Reading a nanobody interface, round by round

The target is a minor tail protein from Caudoviricetes: MGTSKQFSTTVPIEPDADIEAARWLARESFERTADNRGMKIHDYTETIVPAADIPPKMGEHLPLPIDAYVWYRFTAVGRVDDDLAAWFTAESQHRNEVNAHAKSV

The starting nanobody, numbered sequentially along its chain: QLQLVESGGGLVQPGGSLRLSCEASGFTGSENVLYWYRQAPGKQRELVAMIFTVGWTNYADSVKGRFTISRDNAKNTVYLQMNSLRPEDTAIYYCVTYVLLSGPFLEYWGKGTPVTVSS

Predicted complex (target, then binder):
């Protein structure tokens, strides 16, 4: 229940590029990996990694120099999601109440 | 601790195909990008292909159109499909990844898998 796991990935974004595609792909990657571990992804954050902290080999064969990109680190937390279990319980109770009310009419 | 294990290397004739695998054991959740490097006897190590966790790829000019890198995030495994192999592709192939937990990026290397392309 309190067990959590940090997920992160760091990707280069060209200065004028649309970061929304990278955000979506990082989220999809985290969710697919977390599903196999019975976890749900929460607490999305992103930070910028200074180019000086990027190993030169990570930028090898990229079309621009390492310091021409903005390097985003996407981070999230995977947890066993007790809220999903609670939601299913509440939905079942709500449906039973609606059905009982309809019969009383 | 993260370990990278390559497999799928071997002896193949020119024009043949091989599929290399790189499996990460001890998955950290923070693997960023994975590279295939190769080193032929008497030559410097060179980048072959790279794939980011988000699925973006790049290739060395010498392998474009012949090699394909892909990943299965559920298995923590990256593949290199090598088609139309040439004697010049003979090398030891290594997988390499960078992990950022806290502090600097950490570099992890596999032990390598040999590929020989010969008649």

All structures and binding outcomes here are computed predictions rather than measurements.

1. The starting design is the first template, and this round applies T28I and F52Y. Binder Thr28, in CDR1, grazes target Lys5 and Gln6, while Phe52, in CDR2, rests against target Val11, Pro12 and Leu62. Is predicted binding better or worse? Prediction: neither; it looks about equal, and the template stays. Ile28 finds no steady partner, and Tyr52 trades target Leu62 for packing and a hydrogen bond with His61, with no evident net benefit.

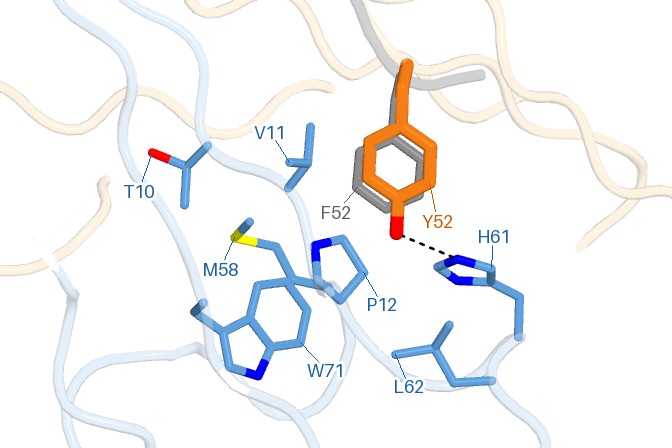
F52Y beside target Val11, Pro12 and His61, with the old side chain gray, the new one orange and target residues blue. Each close-up shows one of several predicted models, with close polar atoms joined by dashes; the text goes by what most predictions agree on, which may be fewer bonds.

2. This round combines E31R and F105Y. Binder Glu31, in CDR1, brushes target Ser8 and Thr9; Phe105, in CDR3, nestles among target Thr10, Asp53, Ile54, Pro55 and Met58. True or false: modelled binding falls below the template's. Prediction: true, far below. The variant cannot be placed reliably on the target, and neither mutation can be blamed alone.

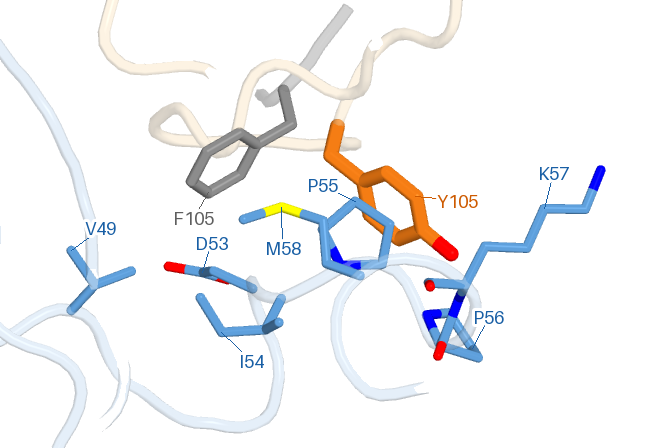
F105Y laid onto the template's pose, near target Ile54, Pro55 and Met58.

3. N32L changes a CDR1 asparagine that touches target Thr10 and hydrogen-bonds to its backbone and side chain. Is this variant expected to bind worse? Prediction: yes, much worse. No dependable binding arrangement emerges. Leucine is close to asparagine in size, but its side chain cannot hydrogen-bond, which probably matters beside Thr10.

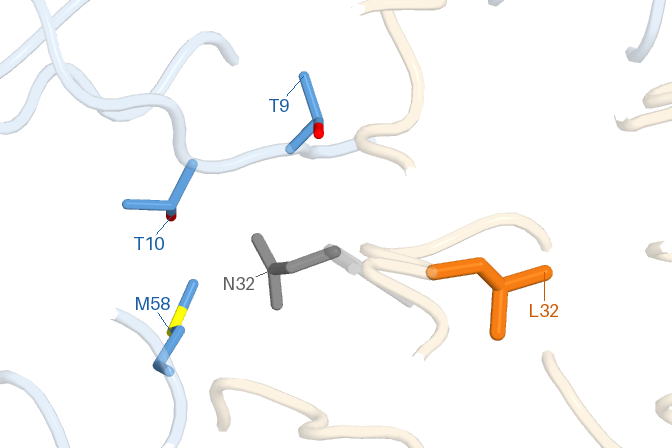
N32L beside target Thr9, Thr10 and Met58.

4. Here W56R accompanies F105Y. Binder Trp56, in CDR2, lies against target Val11, Ile13 and Ala22, and Phe105 covers the target patch around Pro55. Do these mutations make the modelled binder stickier? Prediction: no, less sticky. Its position on the target becomes uncertain. A charged arginine plausibly suits tryptophan's nonpolar neighbours poorly, though the round does not isolate it.

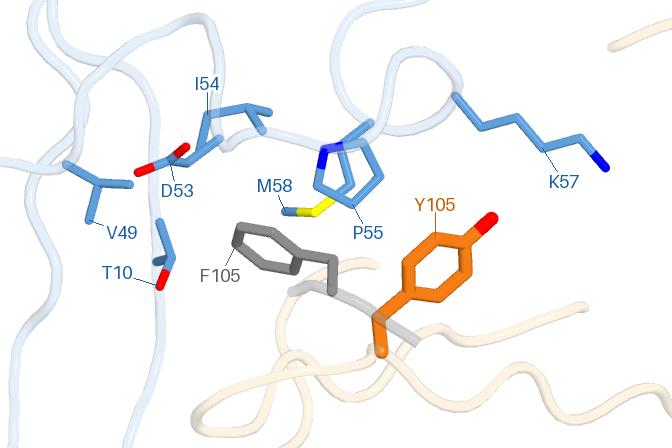
F105Y among target Thr10, Ile54, Pro55 and Met58.

5. Next come S30W and V54M. Binder Ser30, in CDR1, hydrogen-bonds to target Ser8, and Val54, in CDR2, fits between target Val11 and the helix residues Leu25 and Ala26. Does the pair leave computed binding better or worse? Prediction: far worse. The complex has no well-defined structure. Both side chains grow, so crowding at either site is a possible cause.

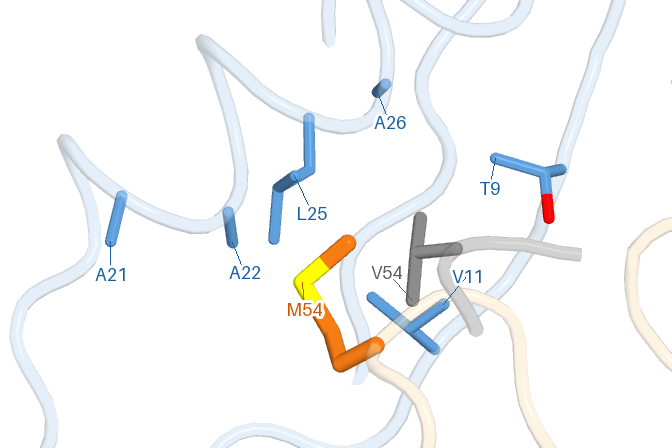
V54M near target Val11, Leu25 and Ala26.

6. S30N is paired with L101V. Binder Ser30 bonds to target Ser8, while Leu101, in CDR3, makes a backbone hydrogen bond with target Arg73. True or false: this variant is expected to bind less well than the template. Prediction: false; it binds better and becomes the template. Asn30 hydrogen-bonds to both backbone and side chain of target Ser8, Val101 preserves the Arg73 bond, and binder Leu100 gains a backbone bond to Ser8. Firmer attachment to this target strand may explain the pair's gain.

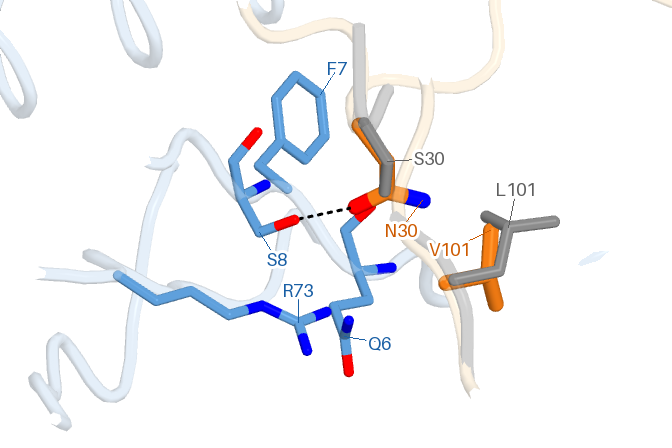
S30N and L101V with target Gln6, Phe7, Ser8 and Arg73.

7. G29A and Y35L both alter CDR1. Binder Gly29 pairs backbone to backbone with target Ser8; Tyr35 leans on target Lys57 and Met58 and hydrogen-bonds to their backbones. Will modelled binding be worse? Prediction: yes, by a wide margin. No trustworthy placement results. Leucine lacks tyrosine's hydroxyl, and alanine restricts a backbone that glycine leaves flexible, so either could be responsible.

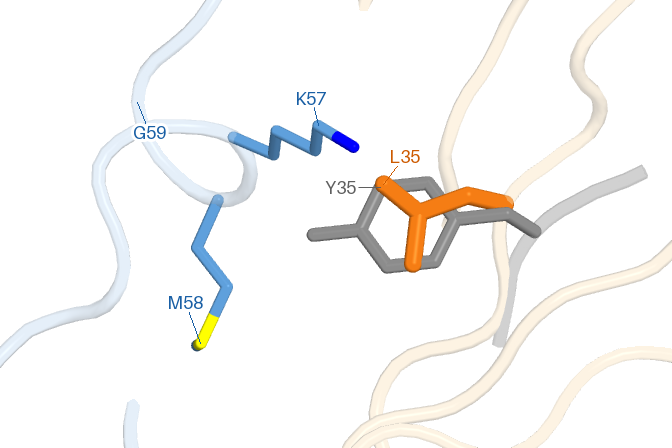
Y35L beside target Lys57, Met58 and Gly59.

8. This round tries F27Y and N58T. Binder Phe27, in CDR1, touches target Lys5, Phe7, Thr33 and Arg37, and Asn58, in CDR2, hydrogen-bonds to the backbone of target His61. Is the binder predicted to become stickier? Prediction: no, about equally sticky, so the template stands. Tyr27 keeps Thr33 and makes a backbone hydrogen bond with Arg37, while Thr58 simply rests against His61. Binder Tyr37 and Ala60 pick up target Lys57 and His61, respectively. Gains and losses seem to cancel.

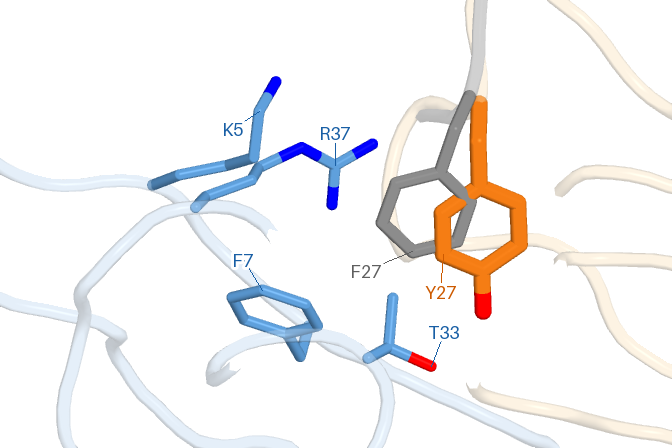
F27Y among target Lys5, Phe7, Thr33 and Arg37.

9. N30S comes with F52L. Binder Asn30 holds target Ser8 through hydrogen bonds, and Phe52 covers target Val11, Pro12 and Leu62. Should we expect better or worse binding? Prediction: far worse. The binder has no clear seat on the target. Since the starting design docks with Ser30, suspicion falls more on losing the broad ring at 52, although both changes may contribute.

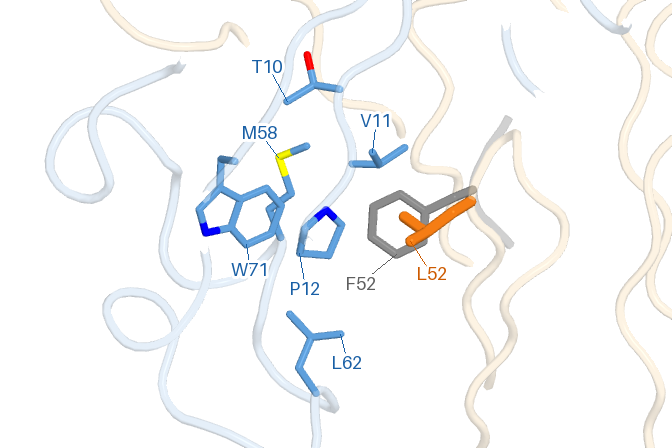
F52L near target Val11, Pro12, Leu62 and Trp71.

10. F27Y returns alongside V54T. Binder Phe27 sits by target Lys5, Phe7, Thr33 and Arg37, and Val54 by target Val11, Leu25 and Ala26. True or false: computed binding weakens. Prediction: true, the variant binds less well. Tyr27 exchanges its packing for a backbone hydrogen bond with Arg37, and Thr54 loses Ala26. Binder Trp56 shifts from target Val11 and Ile13 toward Leu62 and Pro63. As F27Y belongs to a neutral pair in round 8, threonine's hydroxyl in a nonpolar site is the likelier cause.

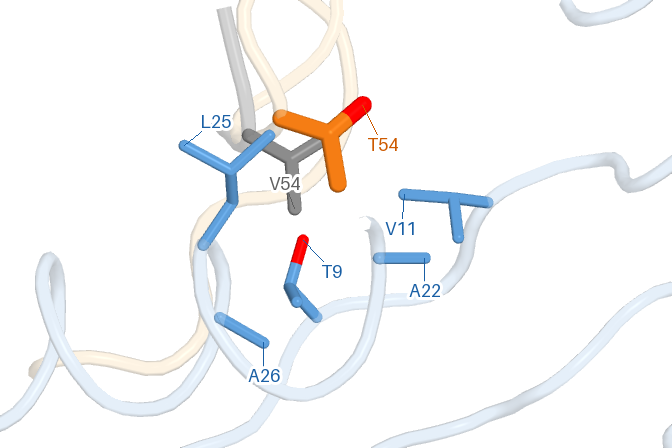
V54T beside target Val11, Leu25 and Ala26.

11. Now N32H joins W56R. Binder Asn32 touches target Thr9, Thr10 and Met58 and bonds to the Thr10 backbone; Trp56 meets target Val11, Ile13 and Ala22. Is the variant predicted to bind worse? Prediction: yes, much worse. Its contacts cannot be assigned with confidence. Histidine may be too bulky beside Thr10, and arginine again brings charge to a nonpolar surface.

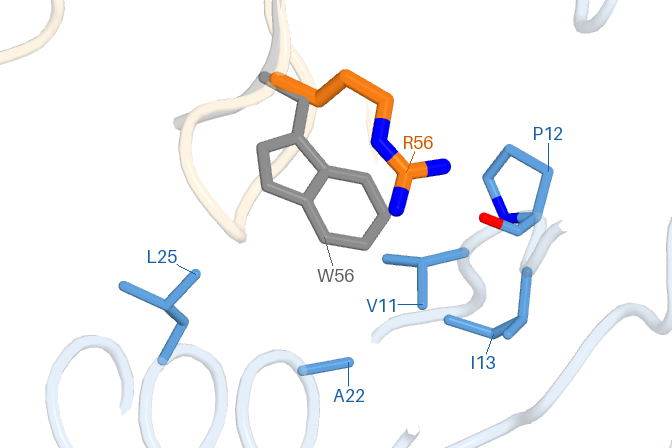
W56R overlaid on the template's pose, near target Val11, Ile13 and Ala22.

12. L100R changes a CDR3 leucine that lies against target Arg73 and makes backbone hydrogen bonds with it and with target Ser8. Does arginine make the modelled binder stickier? Prediction: yes, stickier, and this becomes the template. Arg100 retains those contacts despite the neighbouring positive charge. Binder Asn30 and Val101 gain hydrogen bonds to target Gln6, and binder Met50 reaches target Leu62, though binder Leu47 leaves target Glu60. The local contacts do not explain the gain, which may come from these wider adjustments.

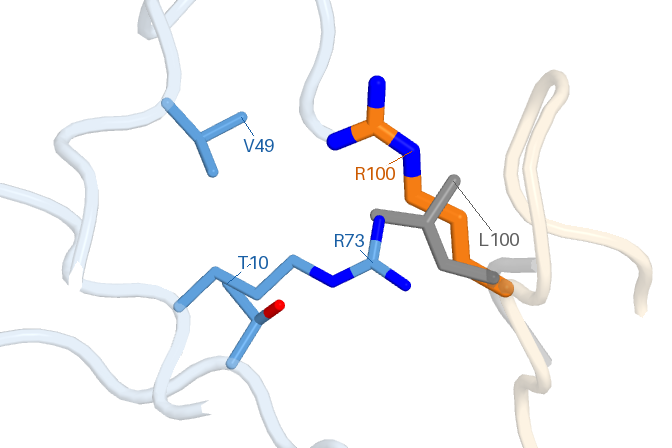
L100R with target Thr10, Val49 and Arg73.

13. F27Y is combined with V101Y. Binder Phe27 now rests on target Thr33 and Arg37, and Val101 makes backbone hydrogen bonds with target Gln6 and Arg73. Is expected binding better or worse? Prediction: neither; it is about equal, and the template is kept. Both tyrosines preserve the old contacts, Tyr27 adding a backbone bond with Arg37 and Tyr101 leaning on Gln6. Binder Tyr37 also bonds to target Glu60. Position 101 seems to work mainly through its backbone, which would explain its tolerance.

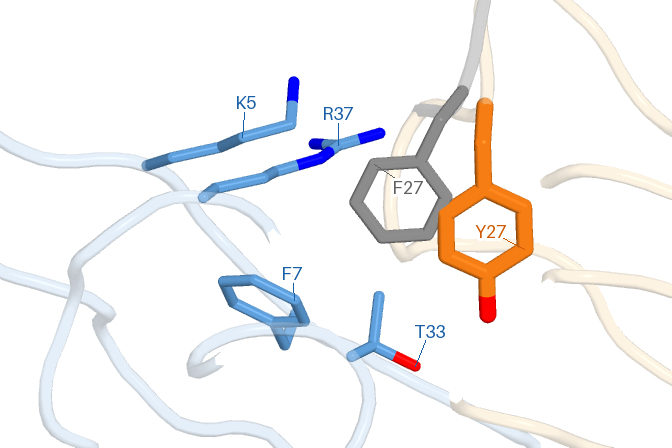
F27Y near target Thr33 and Arg37.

14. F105D replaces the binder ring surrounded by target Thr10, Asp53, Ile54, Pro55 and Met58. True or false: predicted binding drops. Prediction: true, and sharply. No convincing complex forms. Aspartate removes a large nonpolar surface and brings a negative charge toward Asp53, both probably costly.

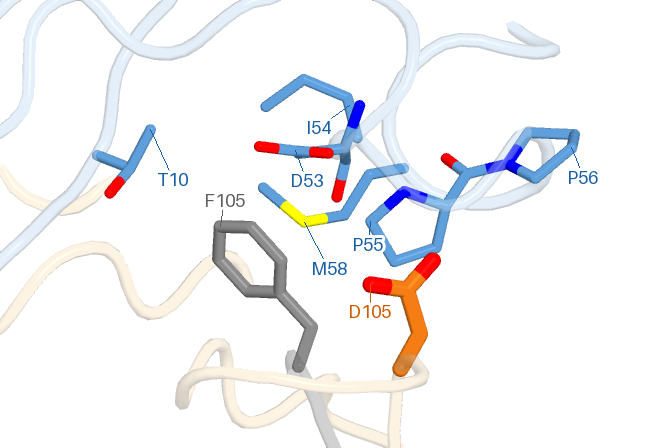
F105D laid onto the template's pose, among target Asp53, Ile54, Pro55 and Met58.

15. E107R reverses the charge of a CDR3 glutamate that only skims target Lys57 in the template. Is this variant expected to bind worse? Prediction: yes, far worse. The binder's placement becomes unreliable. Glu107 forms a salt bridge with Lys57 in the starting design, so the mutation probably turns attraction into repulsion, which needs no tight contact.

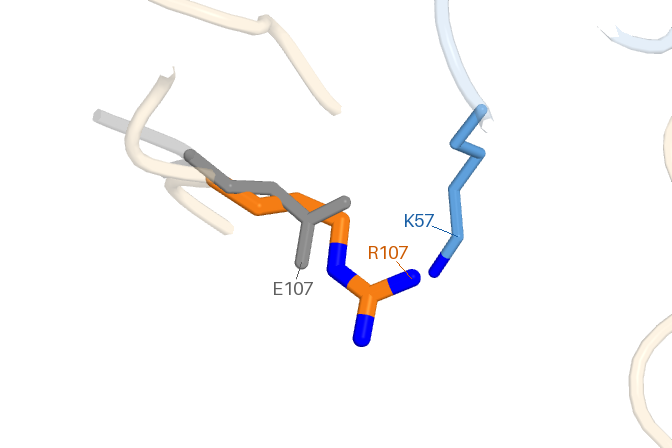
E107R overlaid on the template's pose, beside target Lys57.

16. This round pairs G29V with V54S. Binder Gly29 shares a backbone hydrogen bond with target Ser8, and Val54 contacts target Val11, Leu25 and Ala26. Is the computed binder any stickier? Prediction: no, far less sticky. No binding arrangement is well supported. A branched valine may distort the backbone at 29, while small, polar serine would poorly fill the site at 54; their effects cannot be separated.

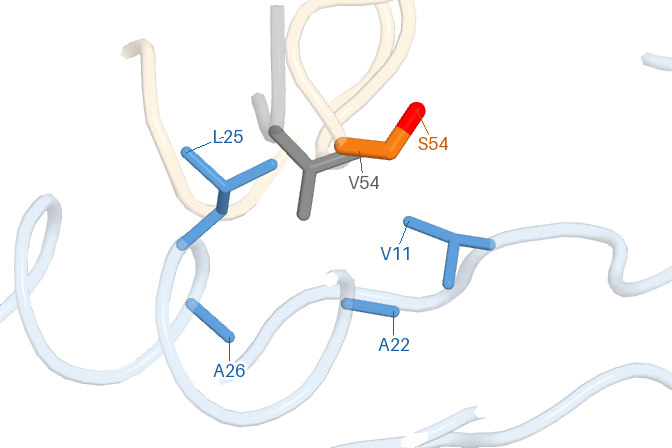
V54S laid onto the template's pose, near target Val11, Leu25 and Ala26.

17. V54I arrives with R100N. Binder Val54 sits against target Val11, Leu25 and Ala26; Arg100 lies along target Arg73, with backbone bonds to it and Ser8. Does predicted binding end up better or worse? Prediction: worse. Ile54 additionally reaches target Ala22, but Asn100 keeps only the Ser8 bond. Other contacts shift both ways: binder Phe52 gains target Trp71, for example, while binder Asn30 loses a bond to target Gln6. Releasing Arg73 may outweigh the added packing, though isoleucine could share the blame.

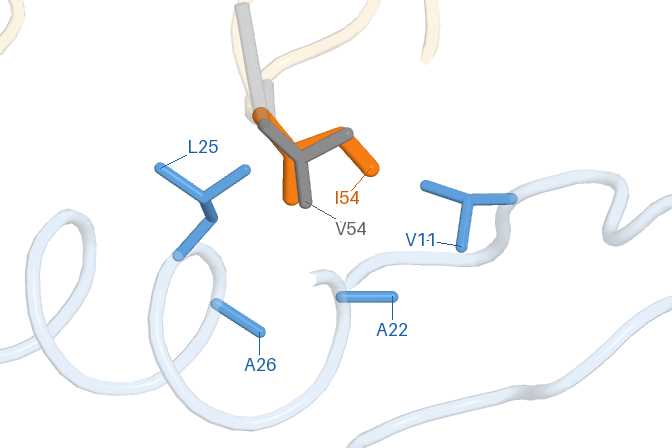
V54I among target Val11, Ala22, Leu25 and Ala26.

18. T28V and V33Y both fall in CDR1, where Thr28 scarcely reaches target Gln6 and Val33 touches target Met58. True or false: the modelled variant binds less well than the template. Prediction: true, much less well. Val28 meets target Arg37, and Tyr33 contacts target Thr10, Met58 and Trp71, hydrogen-bonding to the Thr10 backbone. However, binder Phe27 loses target Thr33 and Arg37, and binder Asn30 loses the backbone of target Gln6. The new contacts may come at the price of displacing the loop.

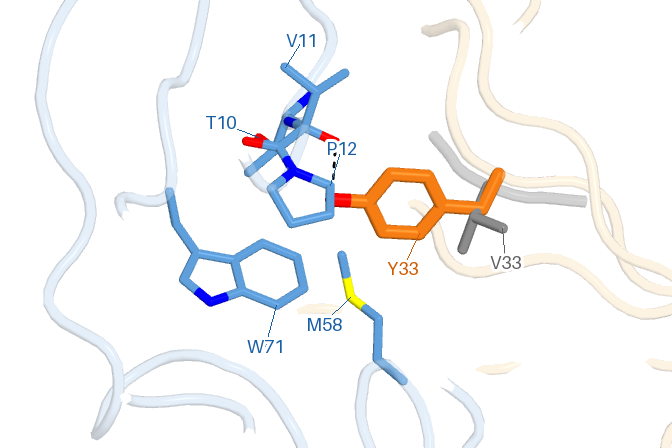
V33Y beside target Thr10, Met58 and Trp71.

19. N32T is paired with F105Y. Binder Asn32 hydrogen-bonds to the backbone of target Thr10, and Phe105 contacts target Thr10, Asp53, Ile54, Pro55 and Met58. Is the variant predicted to bind worse? Prediction: no, better, and it becomes the template. Thr32 keeps the backbone bond and touches Met58. Tyr105 loses Asp53 but retains the other packing and hydrogen-bonds to Thr10. Together they plausibly improve the fit around Thr10 and Met58. This suggests that the losses in rounds 2 and 4 owe more to the partner mutations or the earlier template than to tyrosine itself.

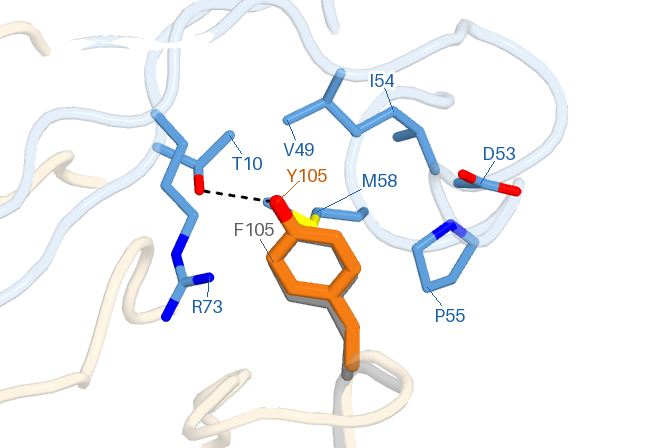
F105Y with target Thr10, Ile54, Pro55 and Met58.

The round 19 variant ranks best overall. It carries S30N, N32T, L100R, L101V and F105Y, has a confidently modelled interface, and is predicted to bind far better than the start.

Its sequence is: QLQLVESGGGLVQPGGSLRLSCEASGFTGNETVLYWYRQAPGKQRELVAMIFTVGWTNYADSVKGRFTISRDNAKNTVYLQMNSLRPEDTAIYYCVTYVRVSGPYLEYWGKGTPVTVSS

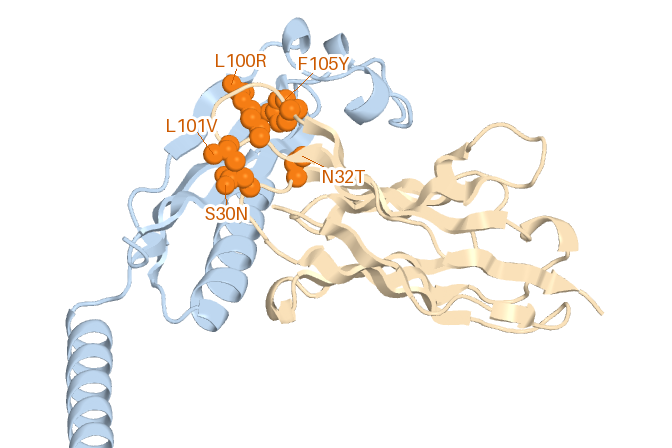
The whole final complex, with the target pale blue, the binder pale orange and side chains that differ from the start as orange spheres.

What does this target want from a binder? Along its strand from Gln6 to Thr10, the predictions favor hydrogen bonding from a compact CDR1: glycine at binder position 29, asparagine at 30 and a small polar residue such as threonine at 32. Binder positions 100 and 101 add backbone bonds to that strand and to target Arg73, with arginine preferred at 100 and more freedom at 101.

On the target's nonpolar surfaces, the predictions favor rings and closely fitted hydrophobic side chains. Binder Phe52, Val54 and Trp56 cover target Val11 to Ile13 and the adjacent helix. Binder Val33, Tyr35, Tyr98 and Tyr105 surround target Met58, while binder Glu107 supplies a negative charge for target Lys57.

The clearest things to avoid, each tested alone, are leucine at binder position 32, aspartate at 105 and arginine at 107. Paired mutations also argue, less directly, against enlarging 29 or 33, placing tryptophan at 30 or arginine at 31, making 54 polar, and removing the rings at 35, 52 or 56.